The target is a peptidase M60 domain-containing protein from an unclassified Proteiniphilum.

Target sequence: MTLYSTTKLGNRSRLSEQGIYAKARETILDKGISYLYFPGQAVSTSQYGGGGNTDVFHRLVPFWQLHLYFTSQGYSDFYPDLMIAMRRQEPLGGGDRSKDYLNMLEFCRLACEVSRTDLTEFFERWGFFYVGEILVNDYGFYRYEVTREDVDSVKRAIAAMSLPKPKTDITLFED

Starting minibinder sequence: DIEEELIEAAVVQVLFLFYRSPSASEEPLKDRFDYVADKFVEFFADADDSPEDIEELREYVLEVADRRYEEYREVPR

This is the structural model for those sequences.
């Protein structure tokens, strides 16, 4: 009888060997589309994703890249600190599910604040600042209408913190 | 432990999608952690792993994710 006590992944995530980084670049980053996938449509991986294809790990890539980057900078507690900060905020949008995207934009600002790093270009490259309609199928059908003012307001809030940019292009981080 | 770190990144992604509202229903959150665990099994189990080893991997992913989420939930708002 073997307990699961040994690391299956060793010291690497295996994302490169599985082609996950390459696919994320091809389908999200290089296309200039919303992080929530295609304009006017979004796929909720949790609601219908048992046994589905690989797209949840494509969407994981930017979150994993931030971990790799900040760990390389000596800040391995980035995500614990970010989760604490996320918990302490009041949700935006007044309980209207069609406004939940405001919280997604606020996540970008909060990540910058917690890390003391201007991640605007990183989030832009990954499509977190998409302006337009996004249809969401996430335990119901909702429509996000992301306005330019919504995005510009968050970008201005980040700029006002006068934070340094990352030392390297985080979108290139792979293990 | 790289698995714990990768699972933590997945937990942050899930929290990003759920927008951190306590009223946003716990059921979709549980389904998302189950989905994350299924994807870890799909991508990282070896072809010669026994059904018991596969279930241990799945339960390990759920244990780590649940612990990270409990730590998040315990922070006073």
């Amino acid at each position: 009888m073997t307990l699961y006590s040994t690391t299956k992944l060793g010291n690497r995530s295996r994302l490169s060997e599985q082609g996950i980084y390459a696919k994320a670049r091809e389908t999200i980053l290089d296309k200039g589309i919303s992080y929530l996938y295609f304009p006017g449509q979004a796929v909720s991986t949790s609601q219908y994703g048992g046994g589905g294809n690989t797209d949840v790990f494509h969407r994981l890539v930017p979150f994993w890249q931030l971990h790799l980057y900040f760990t390389s900078q000596g800040y391995s507690d980035f995500y614990p600190d970010l989760m604490i900060a996320m918990r302490r905020q009041e949700p935006l949008g007044g309980g209207d599910r069609s406004k939940d995207y405001l919280n997604m934009l606020e996540f970008c600002r909060l990540a910058c604040e917690v890390s003391r790093t201007d991640l605007t270009e990183f989030f832009e490259r990954w499509g977190f600042f998409y302006v337009g309609e996004i249809l969401v199928n996430d335990y119901g059908f909702y429509r996000y209408e992301v306005t330019r003012e919504d995005v510009d307001s968050v970008k201005r809030a980040i700029a006002a913190m006068s934070l340094p940019k990352p030392k390297t292009d985080i979108t290139l981080f792979e293990d | 432990d790289i698995e714990e770190e990768l699972i933590e990144a997945a937990v942050v992604q899930v929290l990003f999608l759920f927008y951190r509202s306590p009223s946003a229903s716990e059921e979709p959150l549980k389904d998302r952690f189950d989905y994350v665990a299924d994807k870890f099994v799909e991508f990282f189990a070896d072809a010669d792993d026994s059904p018991e080893d596969i279930e241990e991997l799945r339960e390990y992913v759920l244990e780590v994710a649940d612990r990270r989420y409990e730590e998040y939930r315990e922070v006073p708002r």

All structures and effects described here come from computation, and none was measured by experiment.

## Design 1: Lys39Leu/Glu56Leu/Val75Ile

Binder Lys39, in helix 2, hydrogen-bonds to the backbone of target Asn53 and lies against Val56 and Phe57. Glu56, in helix 3, touches target Tyr4, and Val75, in the tail, meets target Ile84, Arg87 and Arg88. Against the target, the variant is predicted to perform on par with the starting design, which remains the template. Both leucines keep the packing, while the Asn53 bond and the Arg88 contact disappear, apparently at little cost.

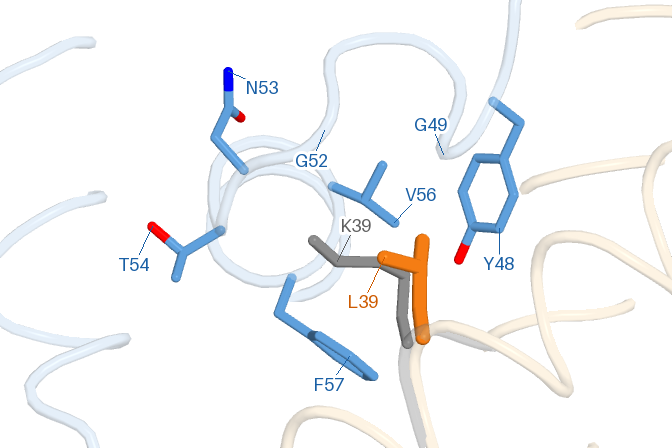
Lys39Leu near target Asn53, Val56 and Phe57, with the old side chain gray, the new one orange and target residues blue. The close-ups each come from a single predicted structure, whose polar contacts are dashed; the text follows the consensus of the predictions, so the two can differ.

## Design 2: Pro28Gln

Binder Pro28, in helix 2, rests on target Tyr139. Following Pro28Gln, the modelled complex shows unchanged binding, so the template stays. Glutamine meets the same tyrosine, suggesting that this contact does not require a proline ring.

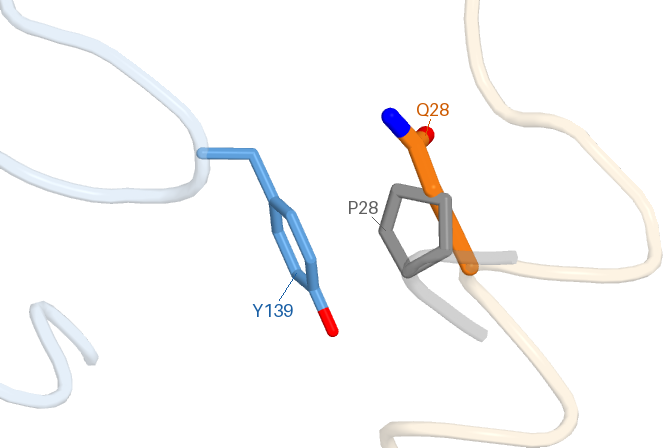
Pro28Gln beside target Tyr139.

## Design 3: Ala9Val/Glu56Ile/Tyr72Glu

Binder Ala9, in helix 1, touches target Trp64, Glu56 touches target Tyr4, and Tyr72, in helix 3, covers target Met83, Met86 and Arg87. When these replacements enter the template, predicted binding is weakened, and they are discarded.

The binder shifts. Val9 reaches target Phe63, Trp64, His67 and Tyr79, but Ile56 leaves Tyr4 and Glu72 loses Met86. Putting a charge in place of a ring beside two methionines is a plausible cost, though no replacement is isolated.

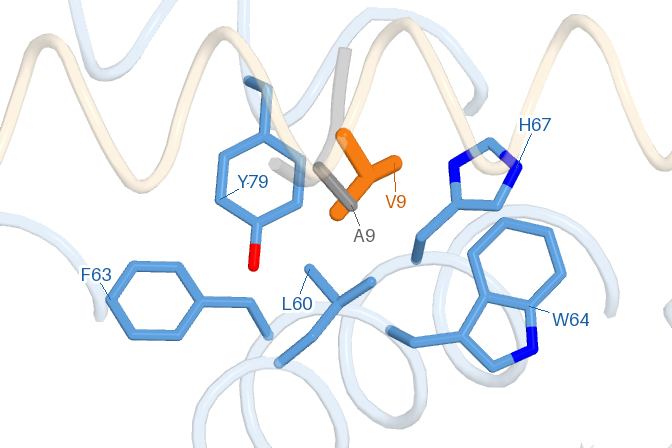
Ala9Val among target Leu60, Phe63, Trp64, His67 and Tyr79.

## Design 4: Phe44Lys/Asp49Gly/Tyr60Ile

Binder Phe44, in helix 2, contacts target Leu9, loop residue Asp49 forms a salt bridge with target Lys8, and Tyr60, in helix 3, leans on target Tyr4. Introduce these replacements and what you get is a steep decline in predicted binding, so the template stands.

None of the new residues holds a steady contact, and the binder moves. Removing an acid and adding a lysine near target Lys8 and Arg14 may compound the lost packing.

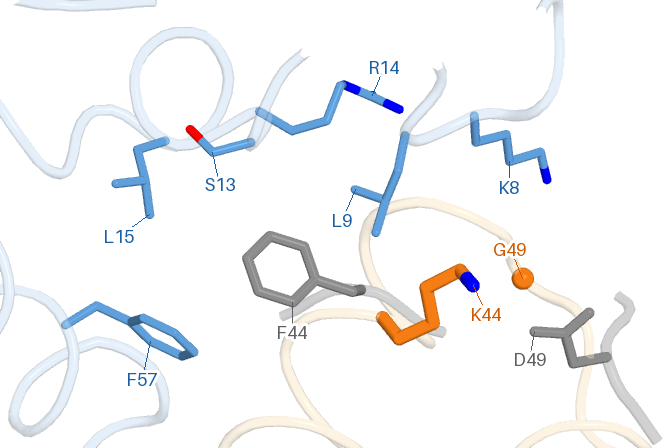
Phe44Lys/Asp49Gly near target Lys8, Leu9 and Arg14.

## Design 5: Val75Ile

Binder Val75, whose neighbors are target Ile84, Arg87 and Arg88, is now replaced alone. The Val75Ile variant brings no predicted gain or loss and is set aside. Isoleucine retains Ile84 and Arg87, including a backbone hydrogen bond to the latter, which presumably depends little on the side chain.

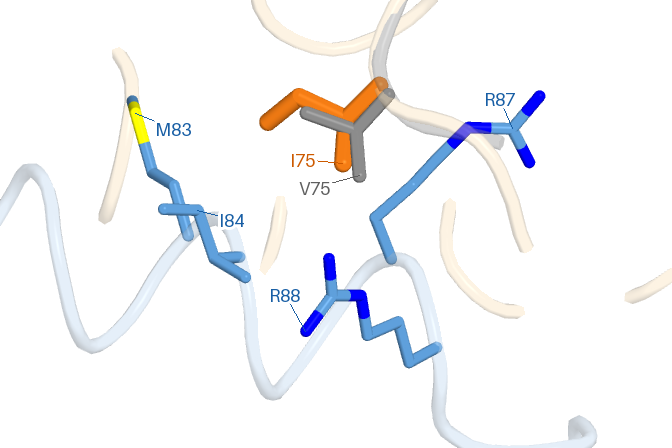
Val75Ile beside target Ile84, Arg87 and Arg88.

## Design 6: Tyr60Arg

Binder Tyr60 lies against target Tyr4. The Tyr60Arg variant is predicted to perform on par with the template and is not kept. Arginine only grazes target Thr6, so the tyrosine pairing looks dispensable, and its loss alone is unlikely to explain design 4.

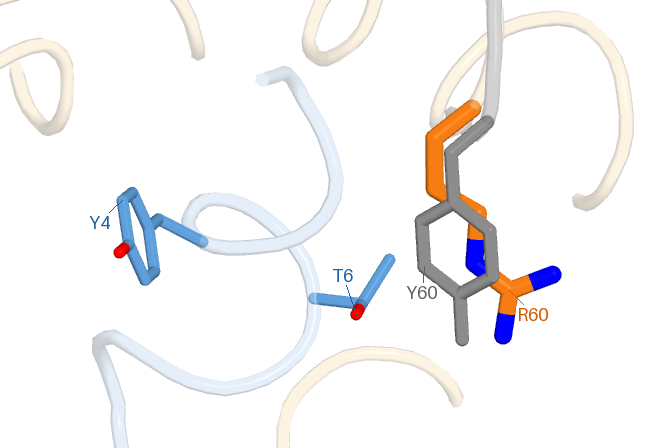
Tyr60Arg near target Tyr4 and Thr6.

## Design 7: Ala9Val/Ser21Asn/Pro28Gln

Binder Ala9 touches target Trp64, Ser21, in the loop after helix 1, touches target Pro91, and Pro28 touches target Tyr139. Following these replacements, the complex shows improved predicted binding, and this design becomes the template.

The binder repositions, with Val9 again among target Phe63, Trp64, His67 and Tyr79. Asn21 only brushes target Arg97 and Tyr139, and Gln28 stays on Tyr139. Valine filling an aromatic hollow is an attractive explanation, since Pro28Gln alone was neutral. Yet valine made the same contacts in design 3, so the credit belongs to the combination.

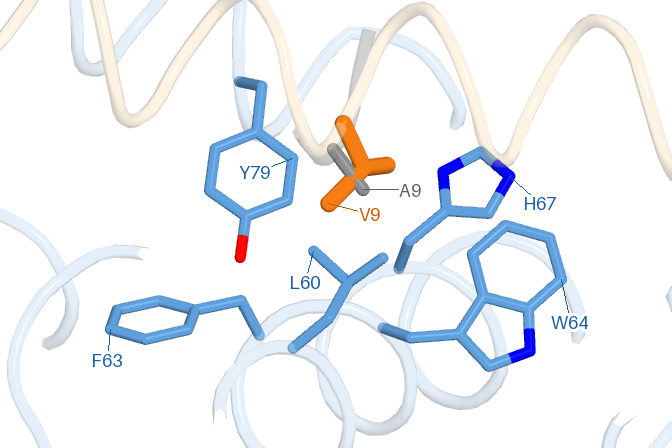
Ala9Val with target Leu60, Phe63, Trp64, His67 and Tyr79.

## Design 8: Glu3Asp

In the new template, binder Glu3 in helix 1 touches target Leu9 and Arg12, hydrogen-bonds to the Gly10 backbone and forms a salt bridge with Arg14. When Glu3Asp is introduced, predicted binding is weakened, so glutamate stays. Aspartate keeps only Leu9. It carries the same charge but is one methylene shorter, probably too short to reach the polar partners.

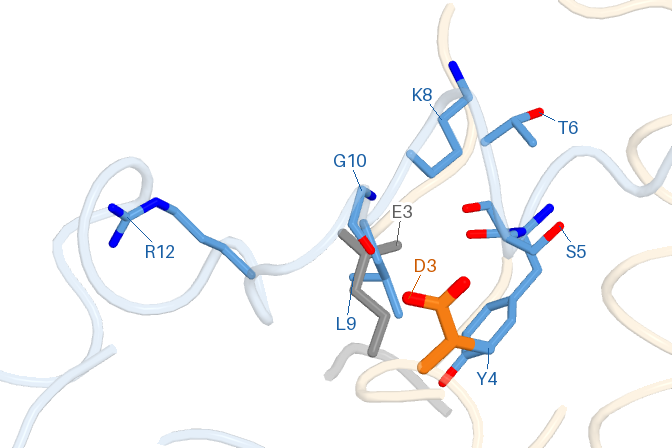
Glu3Asp near target Leu9, Gly10 and Arg12.

## Design 9: Val14Arg/Lys39Tyr/Phe40Ala

Binder Val14, in helix 1, skims target Gly40, while Lys39 and Phe40 in helix 2 rest on target Val56 and Phe57, respectively. Make these replacements and the result is a large decline in predicted binding, so none is retained.

The binder shifts, Tyr39 stays on Val56, Arg14 scarcely reaches it, and Ala40 loses Phe57. The missing aromatic contact may be responsible, but a bulky, charged residue at position 14 could also disturb the fit.

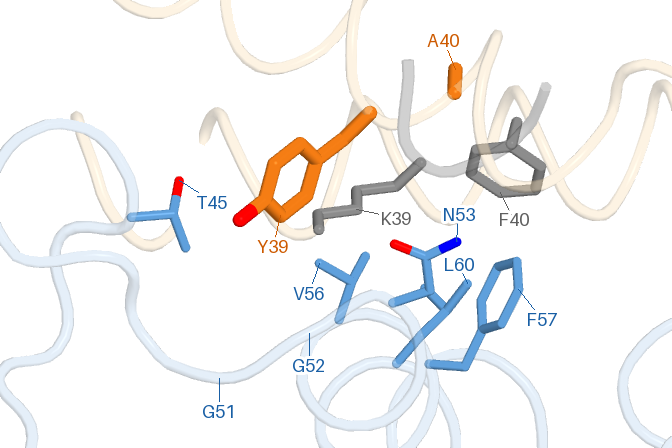
Lys39Tyr/Phe40Ala near target Val56, Phe57 and Leu60.

## Design 10: Asp1Pro/Phe18Trp/Arg32Lys

Binder Asp1 touches target Gly10, and Phe18, in helix 1, grazes target Tyr139. Arg32, in helix 2, hydrogen-bonds to the backbone of target Gly40, lies against Tyr139 and forms a salt bridge with Asp138. The variant offers neither gain nor loss in predicted binding, and the template is unchanged.

Pro1 and Lys32 make only faint contacts, and Trp18 has no stable partner. New hydrogen bonds from binder Gln13 to target Tyr35 and the Arg59 backbone may offset the lost salt bridge.

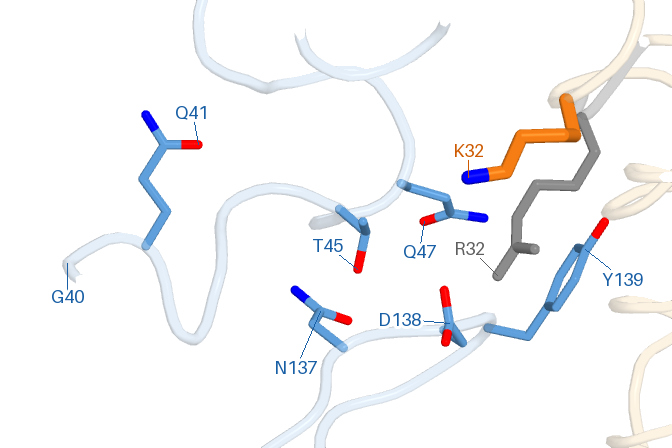
Arg32Lys near target Gly40, Asp138 and Tyr139.

## Design 11: Arg20Ile

Binder Arg20, at the end of helix 1, hydrogen-bonds to target Gln89 and Asn103 and to the backbones of Met86 and Glu90, and also touches Pro91. Against the target, the Arg20Ile variant is predicted to perform better than the template, and it takes over that role.

The binder settles differently, placing Ile20 against target Leu36, Asn103 and Met104. Binder Leu15 gains target Met83, and Phe16 gains target Phe63. Burying a compact hydrophobic side chain and reseating the helix probably outweigh arginine's hydrogen bonds, which must compete with water.

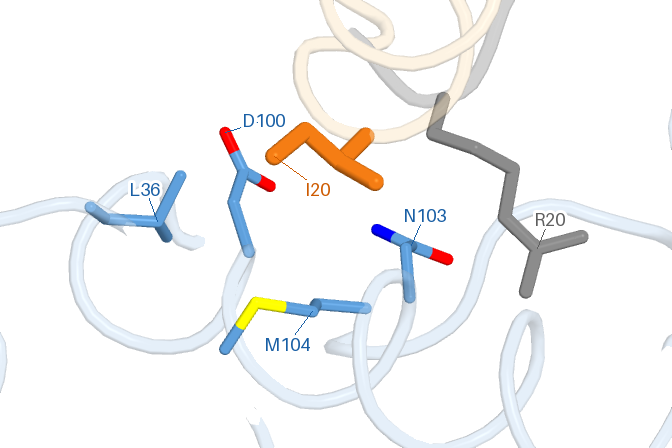
Arg20Ile near target Leu36, Asn103 and Met104, with the old binder laid onto the new pose.

## Design 12: Arg32Lys/Tyr35Phe/Leu57Phe

Binder Arg32 now engages target Tyr48, Asp138 and Tyr139. Tyr35, in helix 2, touches target Val56, while Leu57, in helix 3, has no lasting target contact. Following these replacements, the modelled complex shows unchanged binding, and they are not adopted.

Lys32 keeps only the Asp138 salt bridge, Phe35 adds target Tyr48, and Phe57 reaches target Tyr4. The extra aromatic packing may balance what arginine supplied.

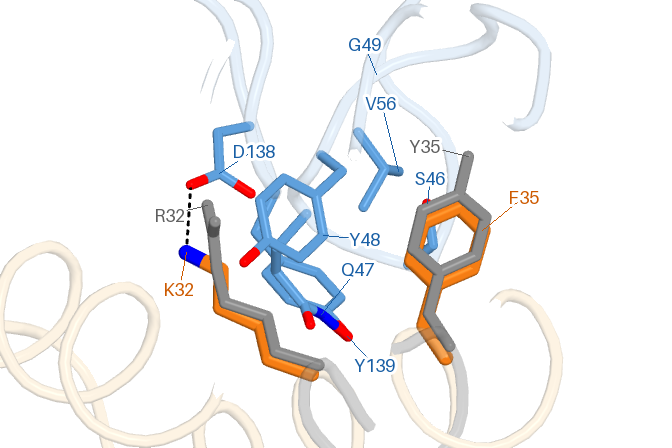
Arg32Lys/Tyr35Phe near target Tyr48, Val56, Asp138 and Tyr139.

## Design 13: Asn21Thr/Phe44Gln/Val75Ile

Binder Asn21 touches target Tyr139, Phe44 covers target Leu9, Ser13 and Arg14, and Val75 meets target Ile84 and Arg87. When these replacements are introduced, predicted binding is left essentially unchanged, so the template carries on.

Thr21 adds target Arg97, Ile75 preserves valine's contacts, and Gln44 makes only glancing ones. The ring at position 44 thus seems expendable here, hinting that design 4 suffered from more than its removal.

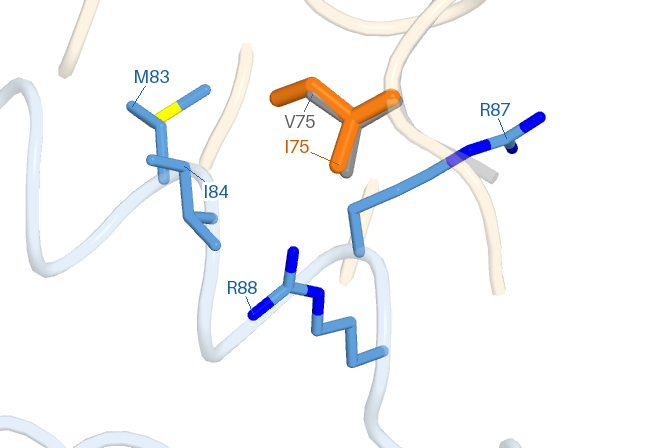
Val75Ile next to target Met83, Ile84 and Arg87.

## Design 14: Asn21Lys

Binder Asn21 sits against target Tyr139. Introduce Asn21Lys and there is no shift in predicted binding, so asparagine remains. Lysine forms a salt bridge and a hydrogen bond with target Asp138 and touches Tyr142. However, binder Ser23 loses its hydrogen bond to target Arg97 and Ala24 leaves target Tyr139, which may cancel the benefit.

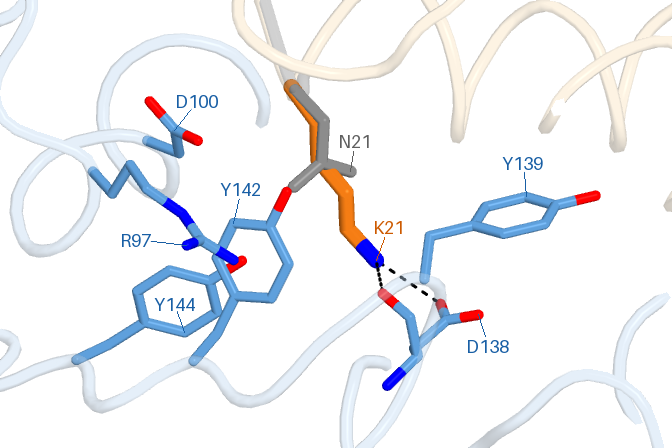
Asn21Lys near target Arg97, Asp138, Tyr139 and Tyr142.

## Design 15: Ala10Val/Leu17Thr/Phe43Pro

In helix 1, binder Ala10 touches target Leu60 and Leu17 touches target Tyr48. Phe43, in helix 2, nestles among target Arg14, Leu15, Gln18, Ile20 and Phe57. The variant yields no predicted gain or loss and is left behind.

Val10 keeps Leu60, Thr17 hydrogen-bonds to target Tyr139, and Pro43 gives up most of the ring's packing. Binder Glu3 regains its salt bridge with target Arg14, but the contacts do not clearly explain why a helix-breaking proline is tolerated.

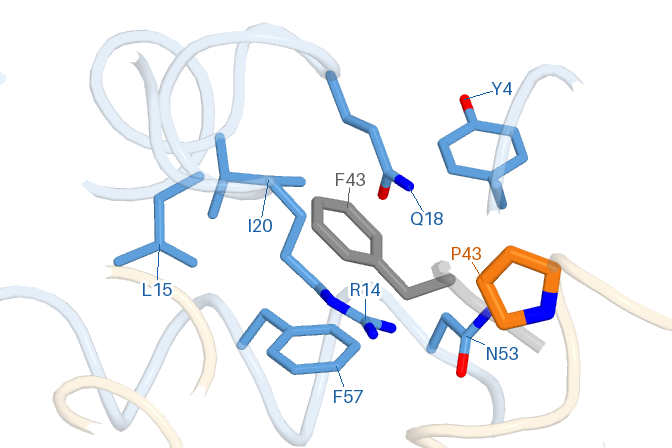
Phe43Pro near target Arg14, Leu15, Gln18, Ile20 and Phe57.

## Design 16: Gln28Asp/Arg68Lys/Val75Leu

Binder Gln28 rests on target Tyr139, Arg68 in helix 3 brushes target Met83, and Val75 contacts target Ile84 and Arg87. The variant is predicted to perform on par with the template and is not taken forward. The contacts persist and Leu75 adds Met83, suggesting that these positions accept some variety.

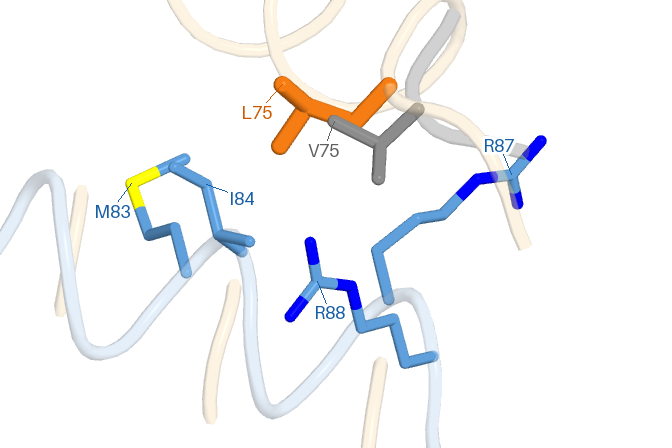
Val75Leu against target Met83, Ile84 and Arg87.

## What the target wants from a binder

The best is design 11, which carries Ala9Val/Arg20Ile/Ser21Asn/Pro28Gln. It is predicted to bind far better than the starting design, with a confidently modelled interface.

Final sequence: DIEEELIEVAVVQVLFLFYINPSASEEQLKDRFDYVADKFVEFFADADDSPEDIEELREYVLEVADRRYEEYREVPR

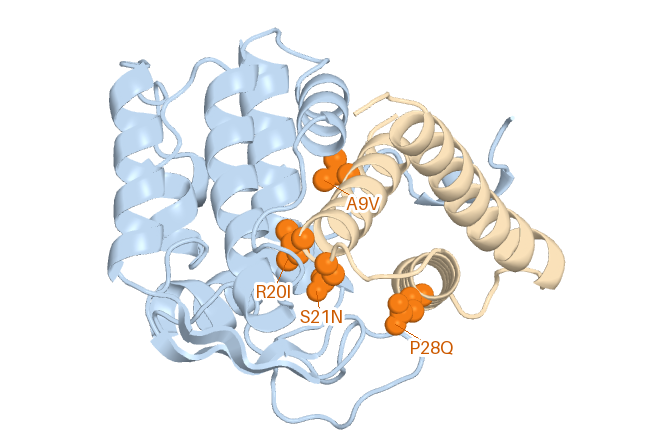
The final complex, with the target pale blue, the binder pale orange and side chains that differ from the start as orange spheres.

The predictions favor a largely hydrophobic face on binder helix 1. The clearest preference is isoleucine over arginine at position 20, facing target Leu36 and Met104. Valine at 9 suits the aromatic hollow around target Trp64, although it was never tested alone. Between them, the unvaried Phe16 meets target Phe63, Met104, Phe107 and Phe128, and Gln13 hydrogen-bonds to target Tyr35 and Tyr48.

Around this core, the predictions favor glutamate over aspartate at binder position 3, although its polar contacts vary with the pose. More tentatively, they favor keeping aromatic Phe40 on target Phe57, aromatic Tyr72 on target Met83 and Met86, and acidic Asp49 beside target Lys8, since each was replaced only within a combination that fared worse. Lysine at 44 and arginine at 14 are best avoided on the same limited evidence. Binder positions 21, 28 and 75 accept several side chains, and an extra contact or salt bridge there does not by itself improve predicted binding.